# Substitutions in a nanobody directed at a Winogradskyella STAS domain

The target is a STAS domain-containing protein from Winogradskyella, and the sequence used here may be one domain of it. Its site combines a helical face with a short strand and loops near the C-terminus. All structures and binding effects described here are inferred by computation, and none is measured.

Target sequence: MAITIEENNGIYEVQGPLTVNTAKNFQSHCELIMNHDKQLTIDVQFLTDIDEDGIKAIHALYTNAIYKDCAFFIEGNRSKKLYEAFPFTVAAA

Starting nanobody (VHH) sequence: QVQLVESGGGLVQAGDSLRLSCAASGLTGTILQMGWFRQAPGREREFVASILINGRTYYGTDSVKGRFAISRDNAKNTMYLQMNSLKPEDTAVYYCAAFVLSPDDLYSTYWGQGTQVTVSS

Here is the predicted structure of the unmutated complex.
Amino acid sequence: MAITIEENNGIYEVQGPLTVNTAKNFQSHCELIMNHDKQLTIDVQFLTDIDEDGIKAIHALYTNAIYKDCAFFIEGNRSKKLYEAFPFTVAAA
Amino acid sequence: QVQLVESGGGLVQAGDSLRLSCAASGLTGTILQMGWFRQAPGREREFVASILINGRTYYGTDSVKGRFAISRDNAKNTMYLQMNSLKPEDTAVYYCAAFVLSPDDLYSTYWGQGTQVTVSS
């Protein structure tokens, strides 16, 4: 199963499963964006699934963003699991 | 196992100051980011402030910016929120949270139990 990432006005829409088979490709793609930009915003409303490997990939991105002084935001989240795991990724008002 | 304990909440009058503390115990890793959230009755939890391991700070709204100051003491694994010029609208339960990287490259987010801040007019 494939994961796709589509940029729209600076927001990266993520579609498909974020699981053991897709997590590394997802992470590598997002890290390239962070090397180029000072902000990464992903929209996760179209994720079809997320497992522990997907969570680990997001943790790694979050950690890399902190060290690169890159702002990392997660939008479109309908999951309590993601809110509890990544509370600091909600955009400040 | 990591535990976050908030303290310093209470009942004060508008214009008063309070200092909240969040102490981490059982820590076997590095706190990459810590911060405060608050929730008033019937409202959604809102971001108040956070501080990164490199000392960079973020604040949730302009109404807290300039009145609240976040700091951390890495030697004590403790974070502080200095709240000045308190207003009734600051009344909420204040929760601390911490994003931690363990020596085994495991990531976890921990939450405190909350401390009540009540500001009377």
């Amino acid at each position: 199963m494939a994961i796709t990432i589509e940029e729209n006005n600076g927001i990266y829409e993520v579609q498909g499963p974020l699981t053991v088979n897709t997590a590394k490709n997802f992470q590598s793609h997002c890290e390239l964006i962070m090397n180029h930009d000072k902000q990464l915003t992903i929209d996760v409303q179209f994720l079809t699934d997320i497992d522990e490997d997907g969570i680990k990939a997001i943790h790694a991105l979050y950690t890399n963003a902190i060290y690169k002084d890159c702002a990392f935001f997660i939008e479109g989240n309908r999951s309590k699991k993601l809110y509890e795991a990544f509370p600091f990724t909600v955009a400040a008002a | 196992q990591v535990q976050l304990v908030e303290s310093g909440g209470g009942l004060v009058q508008a214009g008063d100051s309070l200092r909240l503390s969040c102490a981490a115990s059982g820590l076997t890793g590095t706190i990459l980011q810590m911060g405060w959230f608050r929730q008033a009755p019937g409202r959604e939890r809102e971001f108040v402030a956070s501080i990164l391991i490199n000392g960079r700070t973020y604040y949730g709204t302009d109404s807290v910016k300039g009145r609240f100051a976040i700091s951390r003491d890495n030697a004590k694994n403790t974070m502080y929120l200095q709240m000045n010029s308190l207003k009734p609208e600051d009344t909420a339960v204040y929760y601390c949270a911490a994003f931690v990287l363990s020596p085994d490259d495991l990531y976890s987010t921990y939450w405190g139990q909350g401390t009540q801040v009540t500001v009377s007019s």

Numbering is sequential along each chain and follows no antibody scheme. In the starting model, binder L32, Q33, L52, F99 and Y107 meet the target helix bearing H59, Y62, T63 and I66. Binder R56 pairs with D69 in the target loop that follows. Target P87 and F88 rest against a binder surface that includes F37, S50, T109 and W111. Each design is made from and compared with the baseline, the best sequence up to that point.

## 1. R56Q/F99Q

R56Q/F99Q is predicted to be strongly deleterious. In the baseline, R56 in CDR2 forms a salt bridge with target D69, and F99 in CDR3 lies against target H59, Y62, I66 and F88. The glutamines remove a charge and an aromatic surface together, and the complex can no longer be modelled reliably. Either loss could be responsible.

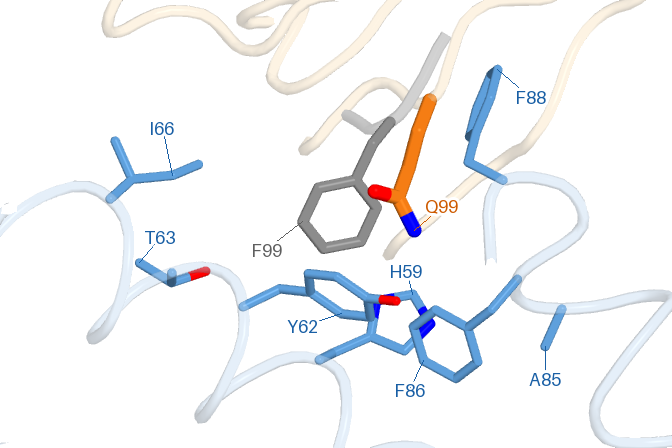
F99Q near target H59, Y62, I66 and F88, with the old side chain in gray, the new one in orange and target residues in blue. Dashes in these pictures mark polar contacts in a single prediction; the text counts only contacts that most of the models share.

## 2. L32I/S50Y

With L32I/S50Y, computed binding goes down sharply. Baseline L32 in CDR1 touches target T63 and I66, while S50 in CDR2 sits against target F88. The design has no dependable placement on the target. Tyrosine may crowd F88, although the altered branching at binder position 32 could also contribute.

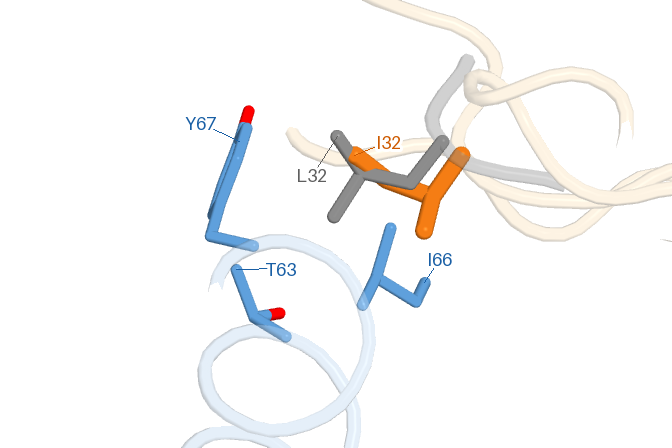
L32I beside target T63, I66 and Y67.

## 3. G35F/Y107L

The prediction for G35F/Y107L is deleterious. G35 in CDR1 only grazes target F88, and Y107 in CDR3 covers target H59, A60 and T63. The changes add a ring near F88 and remove one from the helix contact. The resulting geometry is uncertain, and the two effects cannot be separated.

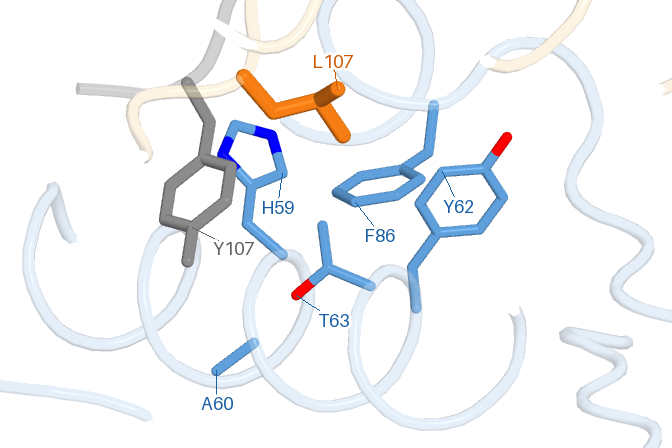
Y107L with target H59, A60, Y62, T63 and F86.

## 4. Y59N/A98L

Computed binding goes down with Y59N/A98L. Before and after, binder position 59 in CDR2 only brushes target A92, and position 98 in CDR3 only brushes target F88. Binder L32 even gains contact with target Y67. These contacts do not explain the decline.

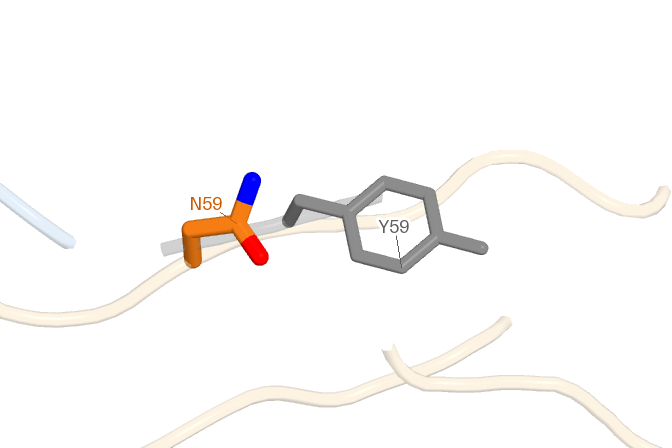
Y59N, with no target residue near enough to be drawn.

## 5. L32W/Y59S

L32W/Y59S is predicted to be deleterious. A bulky indole replaces the leucine lying on target T63 and I66, and serine replaces the tyrosine at the edge of target A92. No reliable complex emerges, so a poor fit of tryptophan against the helix is only one possible cause.

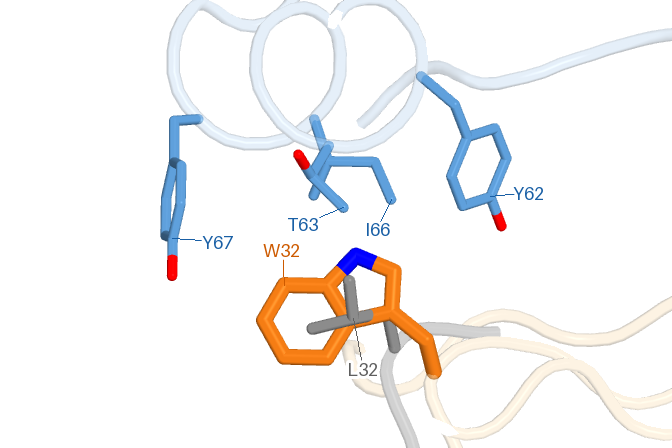
L32W next to target Y62, T63, I66 and Y67.

## 6. S50M/R56Y

For S50M/R56Y, computed binding goes down by a large margin. Methionine lengthens the side chain facing target F88, and tyrosine cannot reproduce the salt bridge to target D69. Crowding and lost charge pairing are both plausible, but the model is too uncertain to distinguish them.

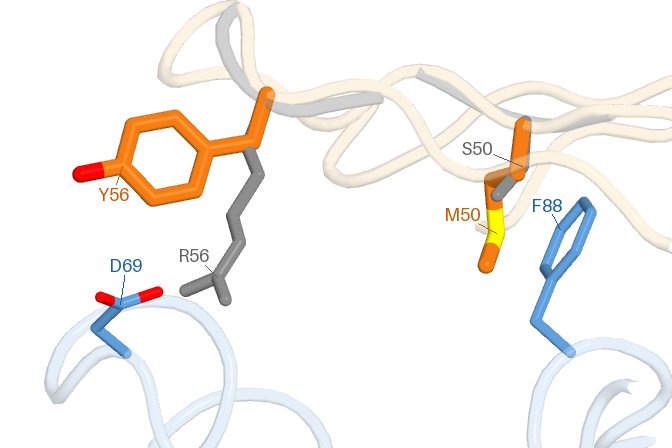
S50M/R56Y laid onto the baseline's pose, with target D69 and F88.

## 7. G35L

G35L is predicted to be deleterious. The glycine makes only marginal contact with target F88, yet leucine in its place leaves the binding mode unresolved. Together with design 3, this suggests that the binder needs open space here, either to admit F88 or to preserve its own fold.

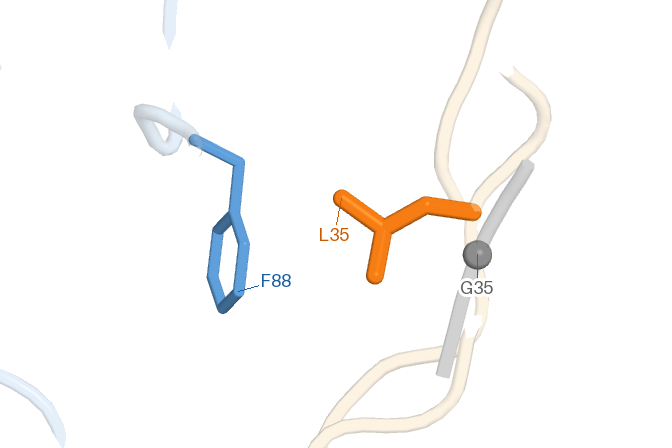
G35L near target F88.

## 8. F99A

With F99A, computed binding goes up. Alanine keeps the contacts with target Y62 and F88 but no longer reaches H59 or I66. Binder Y107 trades target T63 for Y62, binder Y58 settles against target A92, and binder Y59 forms a main-chain hydrogen bond with the backbone of target A93. The smaller side chain may let the nanobody seat itself better across the site. F99A is carried into the baseline.

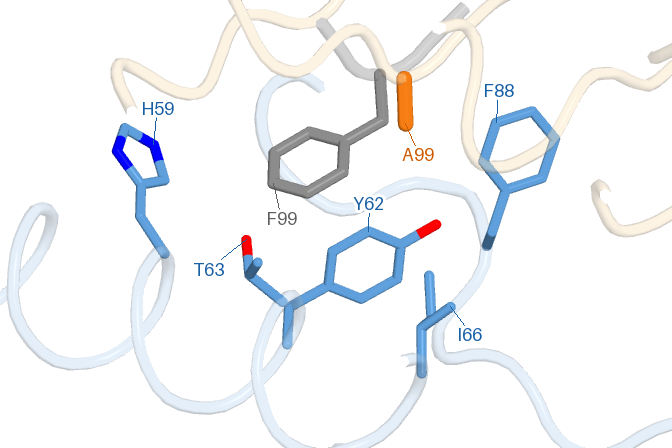
F99A among target H59, Y62, T63, I66 and F88.

## 9. S50Y/R56Q

S50Y/R56Q is predicted to be highly deleterious. As in design 6, the small residue against target F88 grows, the salt bridge to target D69 is removed, and no trustworthy arrangement results. Every design that enlarges binder S50 fares much worse, though each also carries a second change.

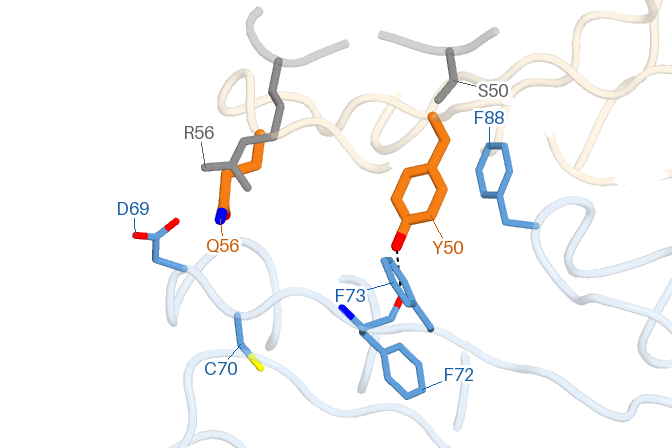
S50Y/R56Q with target D69, C70, F72, F73 and F88.

## 10. L52R

The change L52R is predicted to be beneficial. In the current baseline, this CDR2 leucine has no persistent target contact. Arginine lies along target I66, hydrogen-bonds to the backbone of A65 and C70, and forms a salt bridge with D69. Its long stem and cationic tip appear to suit the end of the helix, where backbone carbonyls lie near an acidic side chain. The baseline becomes L52R/F99A.

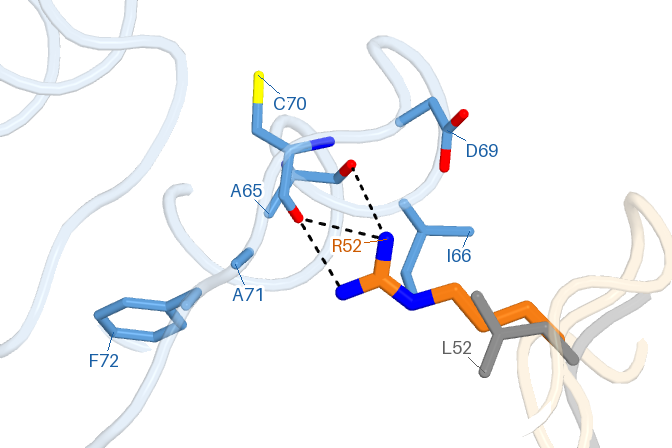
L52R beside target A65, I66, D69 and C70.

## 11. Y107P

Y107P is predicted to be roughly neutral. The baseline tyrosine now contacts target H59, Y62 and F86 and hydrogen-bonds to the A85 backbone. Proline stays against H59 and Y62, and its backbone accepts a hydrogen bond from H59. Binder Y58 and Y59 lose their hold on target A92 and A93. The new bond or a stiffer CDR3 may offset the losses, and the baseline is unchanged.

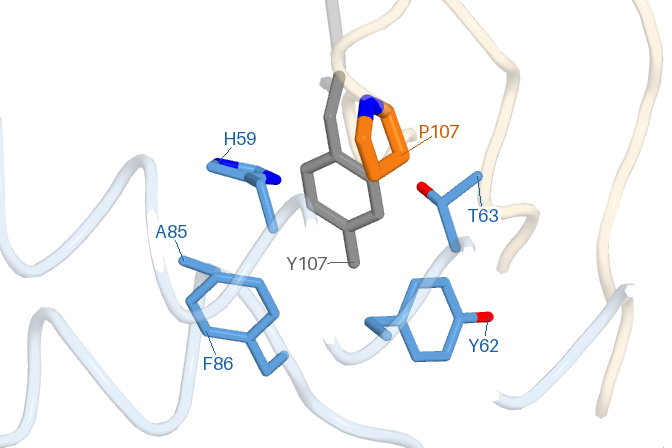
Y107P with target H59, Y62, T63, A85 and F86.

## 12. Q33L/A97V

Computed binding goes down steeply with Q33L/A97V. Q33 in CDR1 hydrogen-bonds to target Y62 and rests on F88, which A97 in CDR3 scarcely reaches. Leucine cannot make that bond, and valine adds bulk near F88. Either could explain why the design finds no well-defined position on the target.

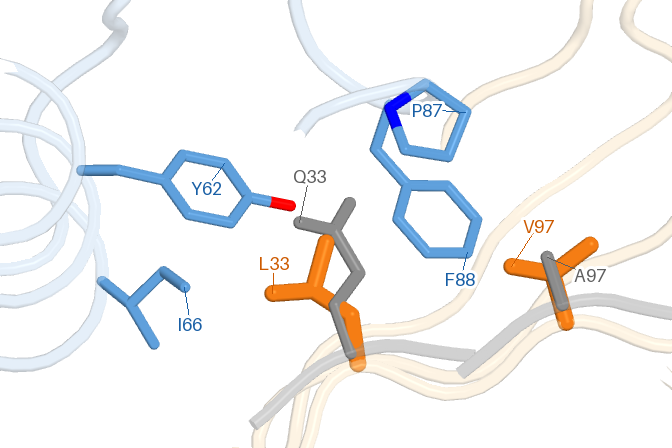
Q33L/A97V near target Y62, I66, P87 and F88.

## 13. L32E/N54S

L32E/N54S is predicted to be deleterious. Glutamate keeps the leucine's contact with target I66 but loses Y67. In CDR2, serine gives up the asparagine's hydrogen bond to target D69, although binder R56 gains one to that residue's backbone. The cost may come from placing charge on a nonpolar patch, from the lost bond, or from both.

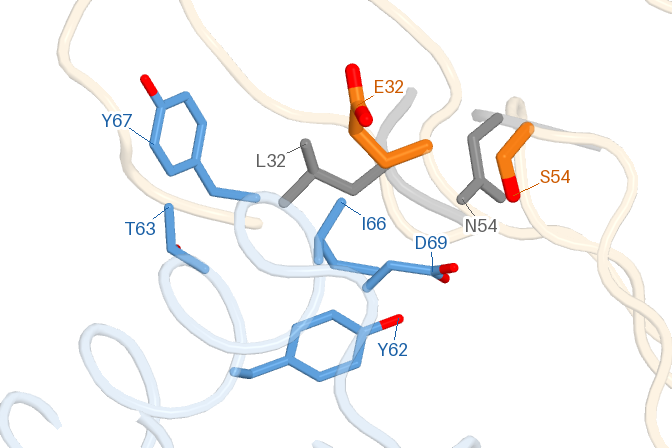
L32E/N54S with target I66, Y67 and D69.

## 14. A99N

A99N has a strongly deleterious predicted effect. The alanine is tucked against target Y62 and F88, and with asparagine the complex is no longer placed with confidence. Since the larger phenylalanine is tolerated in the starting design, size alone is an unlikely cause. Burying a polar amide against these rings is probably costly, which also fits F99Q in design 1.

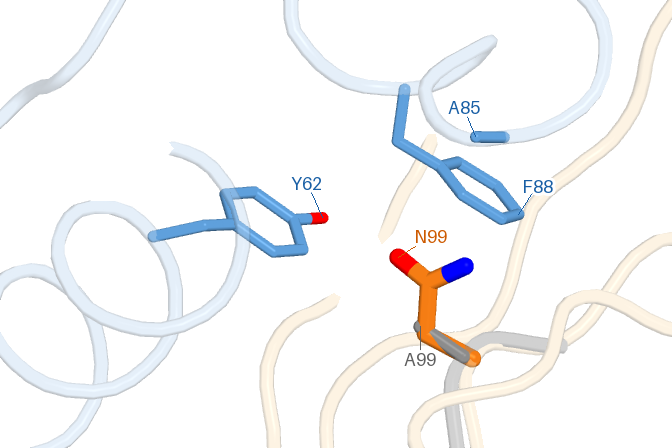
A99N beside target Y62, A85 and F88.

## 15. I53F

I53F leaves computed binding about level. The CDR2 isoleucine hardly reaches target I66, whereas phenylalanine lies against both I66 and Y67. The added contact brings no clear advantage, for reasons the model does not reveal, and the change is not kept.

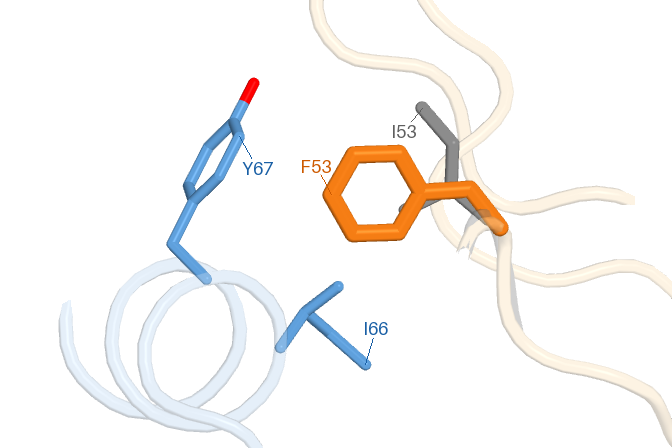
I53F next to target I66 and Y67.

## 16. Y59T

With Y59T, computed binding goes down. The backbone hydrogen bond to target A93 disappears and binder Y58 leaves target A92, while binder L32 gains contact with target Y62. The tyrosine may help position the CDR2 main chain, consistent with designs 4 and 5. However, design 11 loses the same contacts without a net penalty, so they may not be the whole explanation.

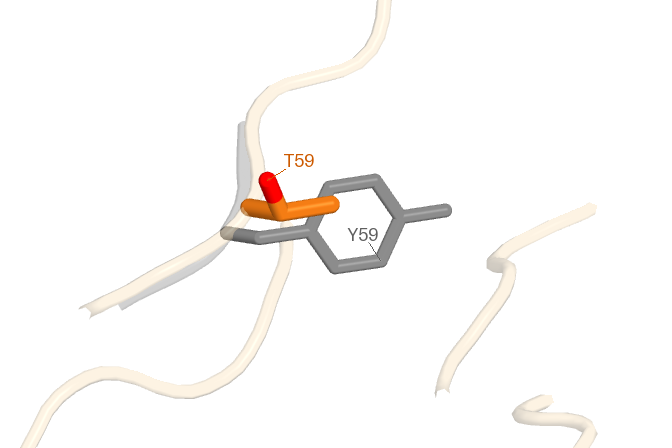
Y59T, with no target residue within drawing range.

## 17. Y107P/T109V

Y107P/T109V is predicted to be beneficial. Proline retains only the contact with target H59, and valine, also in CDR3, keeps the threonine's contact with target P87. Both positions give up hydrogen bonding to the target A85 backbone. Because Y107P alone is neutral, the gain points to T109V, at least alongside the proline. Valine resembles threonine in shape but is nonpolar, which may better suit the P87 ring. Both changes are kept.

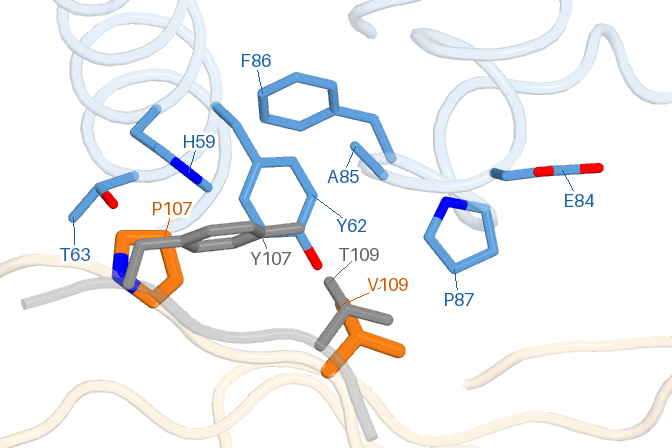
Y107P/T109V with target H59, Y62, A85, F86 and P87.

## Final design

The best design overall is L52R/F99A/Y107P/T109V. Its predicted binding is far better than that of the starting nanobody, and its interface is modelled with confidence.

Final sequence: QVQLVESGGGLVQAGDSLRLSCAASGLTGTILQMGWFRQAPGREREFVASIRINGRTYYGTDSVKGRFAISRDNAKNTMYLQMNSLKPEDTAVYYCAAAVLSPDDLPSVYWGQGTQVTVSS

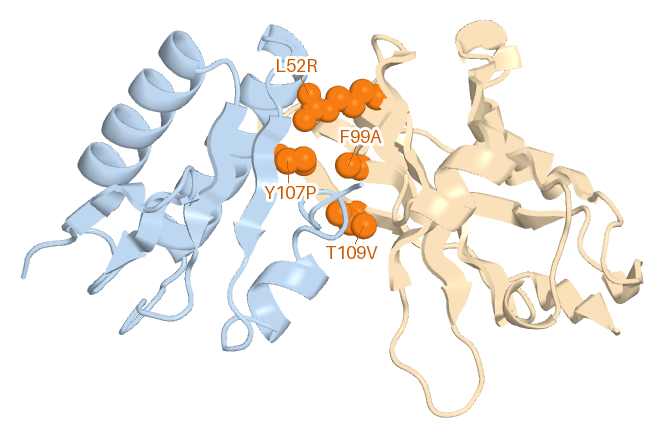
The final complex, with the target in pale blue, the binder in pale orange and side chains that differ from the start as orange spheres.

## What the target wants from a binder

Around target Y62, P87 and F88, the predictions favor compact binder side chains alongside the framework aromatics F37 and W111. Position 99 does best as a small nonpolar residue, position 35 as glycine, and position 109 as valine when paired with P107 against target H59. Binder S50 and the hydrogen-bonding Q33 appear worth keeping, although that evidence comes from paired changes.

At target D69 and the adjoining helix end, the predictions favor positive charge and hydrogen-bond donors. In the final model, binder R52 bonds to the target backbone at A65 and C70, binder N54 hydrogen-bonds to D69, and binder R56 supplies the salt bridge. On the flanks, they favor leucine at binder position 32, against target I66 and Y67, and tyrosine at binder position 59, beside the target C-terminus.

The predictions argue against added bulk near target F88, a polar amide at binder position 99, and removal of the polar partners of target D69. Extra contact is not enough by itself: a ring added at binder position 53 is neutral, while removing one at position 99 raises computed binding.